# Tuning a minibinder against a Zoopagomycota cytoplasmic protein

Target, a cytoplasmic protein from Zoopagomycota (possibly a single domain of it): MSKTTAANRGTLTVRLIKSFEYRTFKNIVLRDVDFAHTTAGELKARIQTEIHTASGMKPFRTVPYDTLKIYTKAHGAKMANQTNNLIINLDNNEWILSNDHDMLDYHGIGHETEISYYNREAFEQFKHNPEVKW

Starting binder: MSYEEERRIFRELAEELQRILDNDGSDAELEAVLQRFIAELGISGMYRVMQEKFAENNGGKAAAMTEEEFEERLLSEKVEDVAMNMVQNFLQQ

Here is the predicted structure of the unmutated complex.
């Protein structure tokens, strides 16, 4: 019998965005995430631990990360890169995890979900004039 | 020099930037490699390679950045940001 326990634990890819116009980001892979018992706030804390401890993260330690937004739900990656090759969806505001107390699975986050972590003020400024430089 | 040779030199130096970045190396180490980029390729050669690589990854479309903006970025922005952008656009696409 396949059980919900396996369906509620899995891997997240976190896209740490440093620049929208230069499309500068780095992927962090978080394994064995319990989607039913991890809040958005706890996820942010876990990501911050990776930023400050893992090798190669130095350029990302100065970014004031504050916002999580789903980039691709499980196996939606084909659609995320269809038109303008942006590193973040400009729409889908309902995919922002606006309440740090929400469990991840409340937002439909599961195995192989890709989620962006970024600075909201920088995103809103980019969104007004979304010009990709590189 | 041929474009193929420019691309090869760019790749070798970009791989060196990547190693420095992956190991949390200093800005001074990154600057030294960027000076080698300039010595070996010139700013025009660096720009040409990056534009062609961008076009390969974006359906033939050129990047919006001009050569003058590229040069200004090299001279005025943090070396970590420049290095990371060069590595990501050339090696990680």

Every structure and every verdict on binding below comes from computation rather than experiment.

## Step 1: L21Y and D24S

Binder L21 grazes target G56 and P59, while binder D24 rests on target S55 and hydrogen-bonds to the backbone of G56 and K58. Changing both is predicted to be strongly deleterious. No reliable pose emerges, so it is unclear whether added bulk or the lost carboxylate matters more.

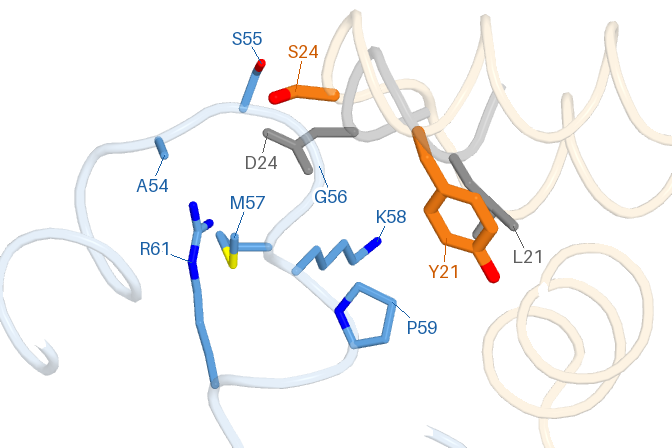
D24S and L21Y near target S55, G56, K58 and P59, with old side chains gray, new ones orange and target residues blue. Dashes in these pictures mark polar contacts in a single prediction; some don't hold up in repeat predictions, and the text doesn't count them.

## Step 2: M84Y and Q88H

On the binder's fifth helix, M84 lies against target K18, T24, P59 and F60, and Q88 touches target F25 and hydrogen-bonds to the backbone of R23 and F25. The pair is predicted to be beneficial and becomes the baseline.

Y84 keeps the T24, P59 and F60 contacts and adds a hydrogen bond to the F25 backbone. H88 preserves glutamine's bonds and also leans on T24. Rings with polar groups probably suit this exposed strand, though the credit can't be divided.

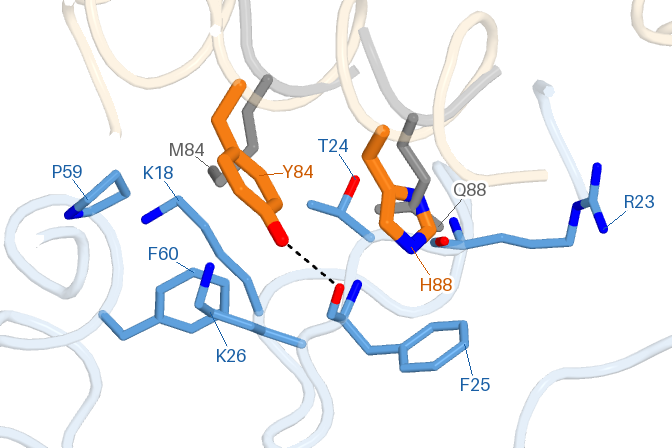
M84Y and Q88H with target R23, T24, F25, P59 and F60.

## Step 3: R7E and N85D

Binder R7 has no lasting target contact; binder N85 hydrogen-bonds to target T24 and the Y22 backbone. These changes are also predicted to be beneficial, and both carry forward.

D85 retains the T24 bond and forms a salt bridge with target K18, while E7 stays off the interface. Both make the binder more negative, which may suit this lysine-rich site.

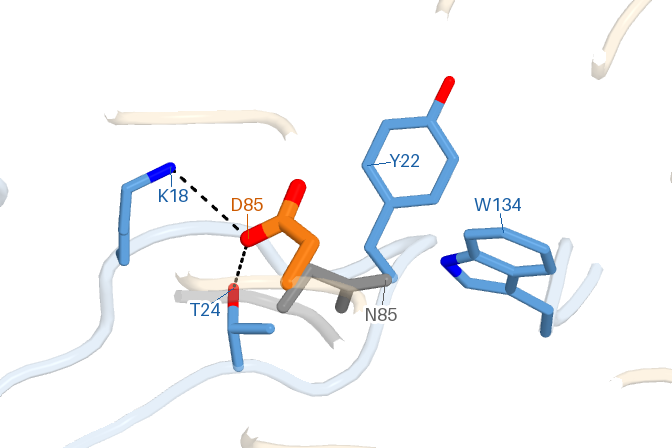
N85D among target K18, Y22, T24 and W134.

## Step 4: Q51E and D85Y

Binder Q51 makes no consistent contact, whereas D85 engages target K18 and T24. The prediction is strongly deleterious. Y85 lies against target Y22 and W134 but gives up both polar interactions, apparently a poor trade. E51 remains out of contact.

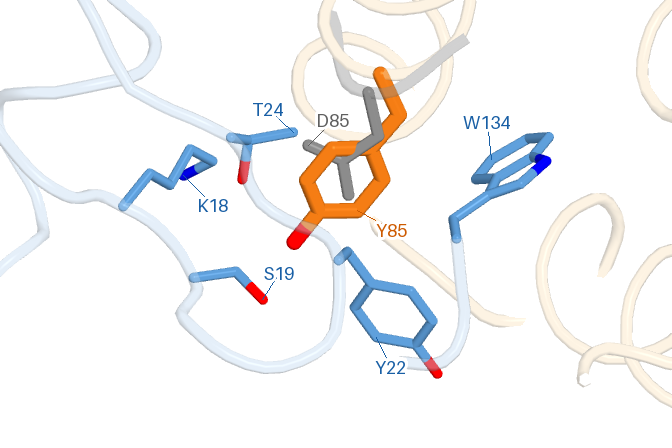
D85Y with target K18, S19, Y22, T24 and W134.

## Step 5: L21M and M86I

Binder L21 only brushes target G56 and P59, and binder M86 has no regular partner on the target. Together the changes are predicted to be deleterious. M21 just reaches G56, I86 stays clear of the target, and binder D85 loses its bond to target T24. The cause may lie in the binder's own packing.

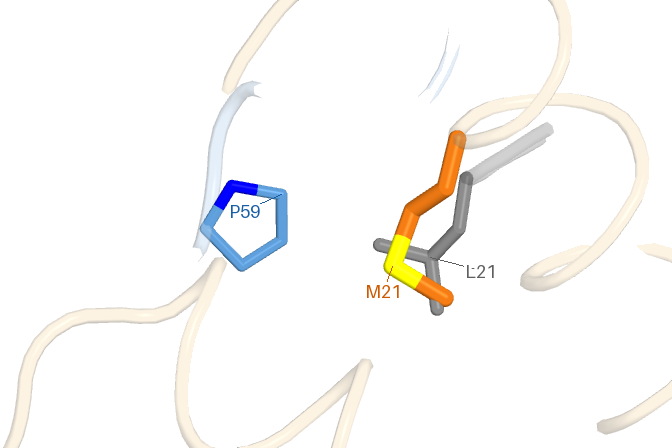
L21M beside target P59.

## Step 6: G25N and M50Y

The backbone of binder G25 hydrogen-bonds to target K58, and binder M50 sits against target W134. This step is predicted to be neutral, so the baseline stays.

N25 touches K58 without that bond. Y50 keeps the W134 contact and bonds to the target K133 backbone, but binder M65 loses its own bond there. Gains and losses seem to cancel.

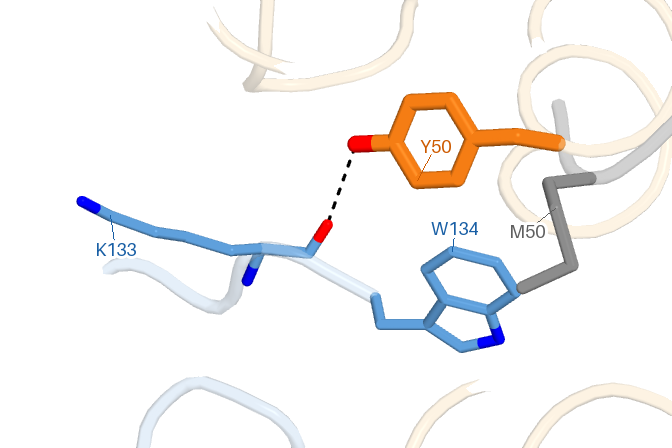
M50Y next to target K133 and W134.

## Step 7: A64S and M65E

In a binder loop, A64 touches target E131, and M65 nestles against target Y22, K133 and W134 while pairing backbones with K133. The result is predicted to be strongly deleterious. Neither new residue holds a contact. A likely reason is that charged glutamate can't replace a greasy methionine beside aromatic rings.

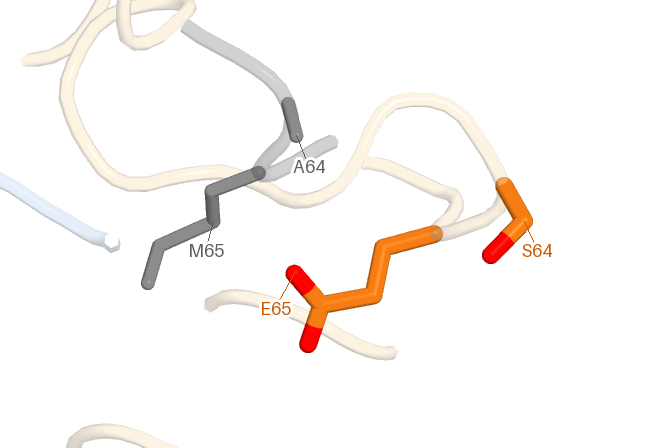
M65E and A64S, with the old binder laid onto the new pose and no target residue near enough to draw.

## Step 8: A64S and V82I

Binder A64 again starts against target E131, and binder V82 has no stable target contact. With M65 left in place, the pair is predicted to be beneficial and gives a new baseline.

S64 hydrogen-bonds to target E131 and the V132 backbone, and pairs backbones with K133. Binder D85 trades its K18 salt bridge and T24 bond for a hydrogen bond to target W134. The serine hydroxyl plausibly secures the target's tail, although I82 could help indirectly. The contrast also points to M65E as the problem in step 7.

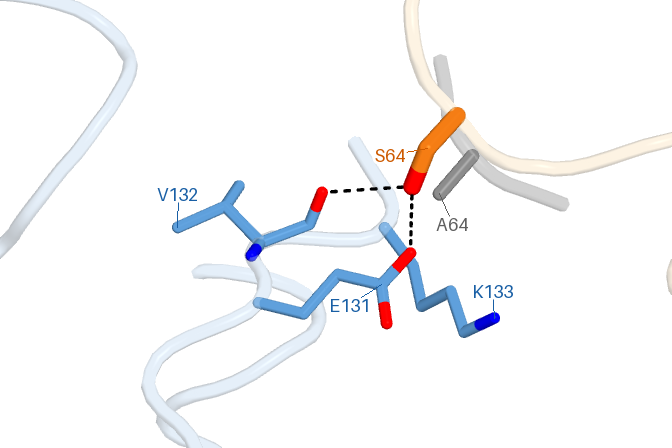
A64S alongside target E131, V132 and K133.

## Step 9: L21F and F70M

Binder L21 skims target G56 and P59, and F70, on the binder's fourth helix, lies against target W134. A strongly deleterious effect is predicted.

F21 packs against P59 and M70 still reaches W134, but binder D24 and G25 let go of target K58, and S64 loses its backbone bond to K133. Phenylalanine may crowd the nearby loop, or methionine may support the tryptophan less well.

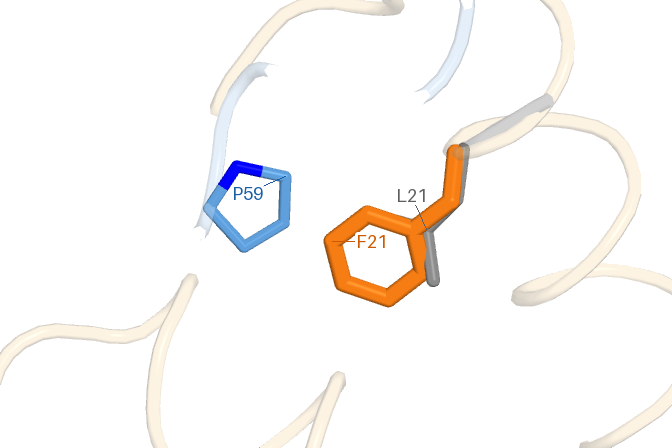
L21F beside target P59.

## Step 10: N57P and R73F

Binder N57 has no persistent target contact, while binder R73 rests on target Y22 and hydrogen-bonds to it. These changes are predicted to be deleterious. F73 touches Y22 and W134 but can't make that bond. P57 adds no contact, and proline may distort the binder's third helix.

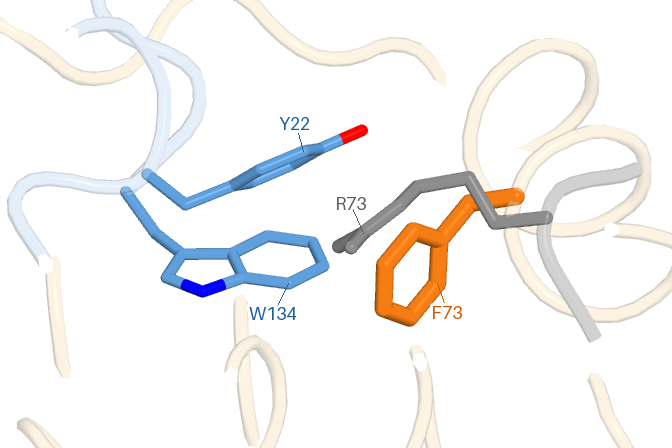
R73F with target Y22 and W134.

## Step 11: E69K and Y84L

Binder E69 forms a salt bridge with target K133. Binder Y84 covers target T24, F25, P59 and F60 and bonds to the F25 backbone. Replacing both is predicted to be deleterious.

K69 loses the bridge and only grazes target Y22. L84 reaches just K18 and F60 on the target and has no hydroxyl to offer. Either loss could explain the decline.

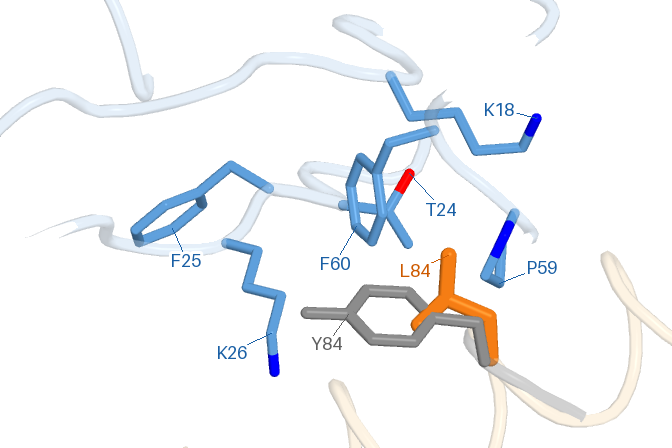
Y84L with target K18, T24, F25, P59 and F60.

## Step 12: Q51L and Q93N

Binder Q51 now brushes target W134, and the terminal Q93 brushes target R23. The step is predicted to be strongly deleterious. Neither replacement keeps its contact, and the binder's S64–K133 backbone bond and R73–Y22 and D85–W134 bonds to the target vanish. The slight original contacts don't explain so large an effect.

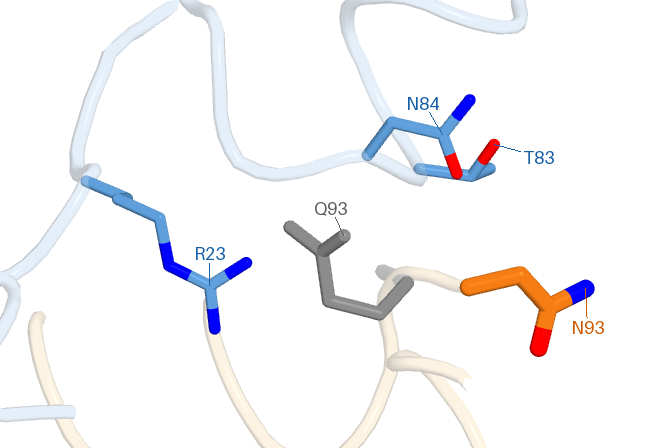
Q93N near target R23, T83 and N84.

## Step 13: R73K and E77D

Binder R73 hydrogen-bonds to target Y22, which binder E77 lightly touches. Although both charges are preserved, the outcome is predicted to be strongly deleterious. K73 lies against Y22 without bonding, and D77 falls out of contact. Reach and shape appear to matter here beyond charge.

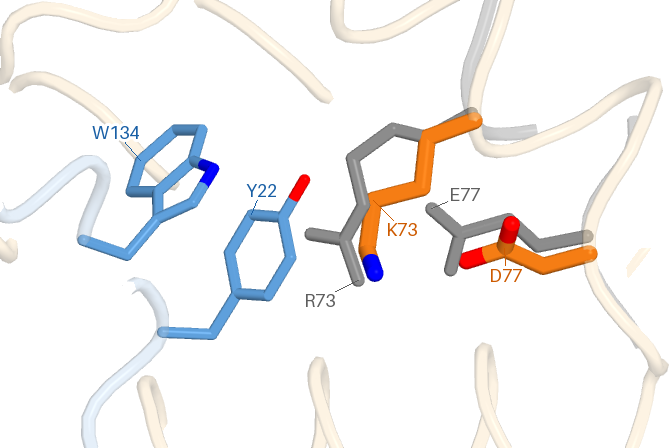
R73K and E77D near target Y22 and W134.

## Step 14: R73E and D85F

Binder R73 both packs against and bonds to target Y22; binder D85 touches target T24 and bonds to W134. This combination, too, is predicted to be strongly deleterious.

E73 keeps a bond to Y22 but not the packing. F85 settles against Y22 and W134, as Y85 did, and binder F70 loses touch with W134. A ring at 85 may disrupt the tryptophan's surroundings.

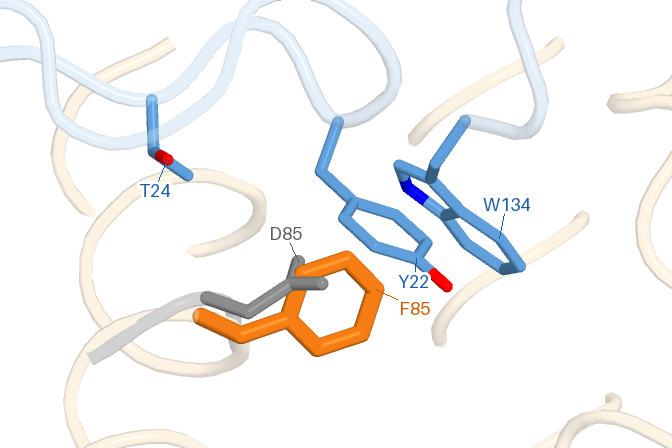
D85F among target Y22, T24 and W134.

## Step 15: M65E and H88Q

Binder M65 contacts target Y22, K133 and W134, and binder H88 bonds to the target R23 and F25 backbone. The changes are predicted to be strongly deleterious, leaving no dependable pose. Glutamine made those same bonds in the starting design, so M65E is the likelier cause, as in step 7.

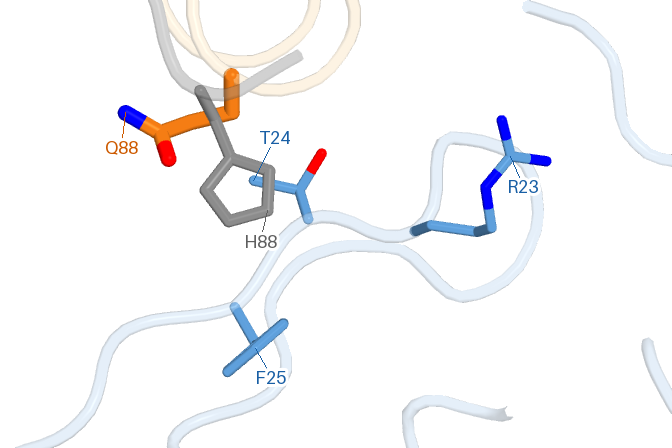
H88Q beside target R23, T24 and F25.

## Step 16: N58S and D81G

Binder N58 grazes target N85, and binder D81 forms a salt bridge with target K18. The predicted effect is deleterious. S58 loses contact and G81 hardly reaches K18. Binder D85 picks up a bridge to K18, but that seems insufficient, perhaps because glycine also loosens the helix.

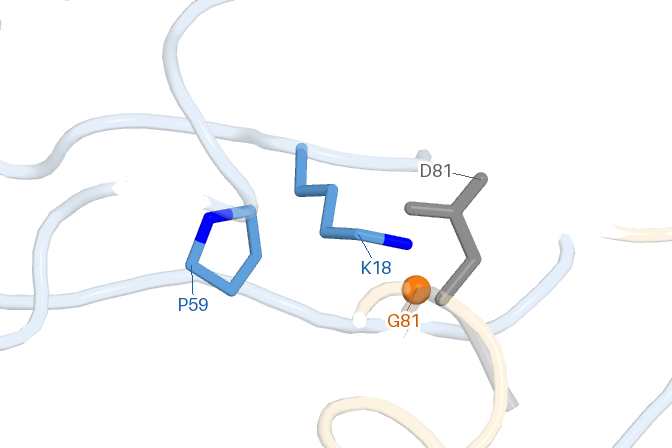
D81G near target K18 and P59.

## The resulting design

The best design is the step 8 baseline, which carries R7E, A64S, V82I, M84Y, N85D and H88 in place of Q88. It has a confidently modelled interface and is predicted to be a large improvement on the start.

Final binder: MSYEEEERIFRELAEELQRILDNDGSDAELEAVLQRFIAELGISGMYRVMQEKFAENNGGKAASMTEEEFEERLLSEKVEDIAYDMVHNFLQQ

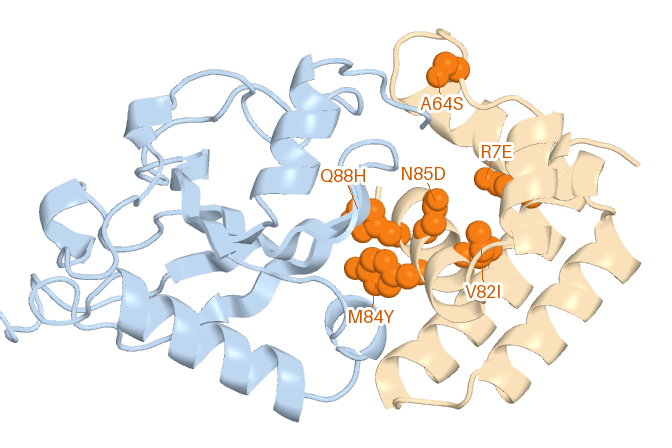
The final complex, with the target pale blue, the binder pale orange and side chains that differ from the start shown as orange spheres.

## What this target wants

The predictions favor a mostly hydrophobic cradle for target W134, built from binder Y47, M50, F54, A63, M65 and F70. Beside it, they favor a small hydroxyl at binder 64 to bond with the target's tail, an acid at 69 for target K133, and arginine at 73 to both pack against and bond to target Y22.

Along the target strand from R23 to F25, the favored binder residues are rings that can hydrogen-bond, Y84 and H88, with N89 bonding nearby. Binder D81 pairs with target K18, and a small acid suits position 85. The binder's D24–G25 loop holds target S55, G56 and K58.

The predictions disfavor glutamate at binder 65, aromatics at 85, and replacing L21 or R73. Every change came paired with another, so these single-position preferences remain inferences.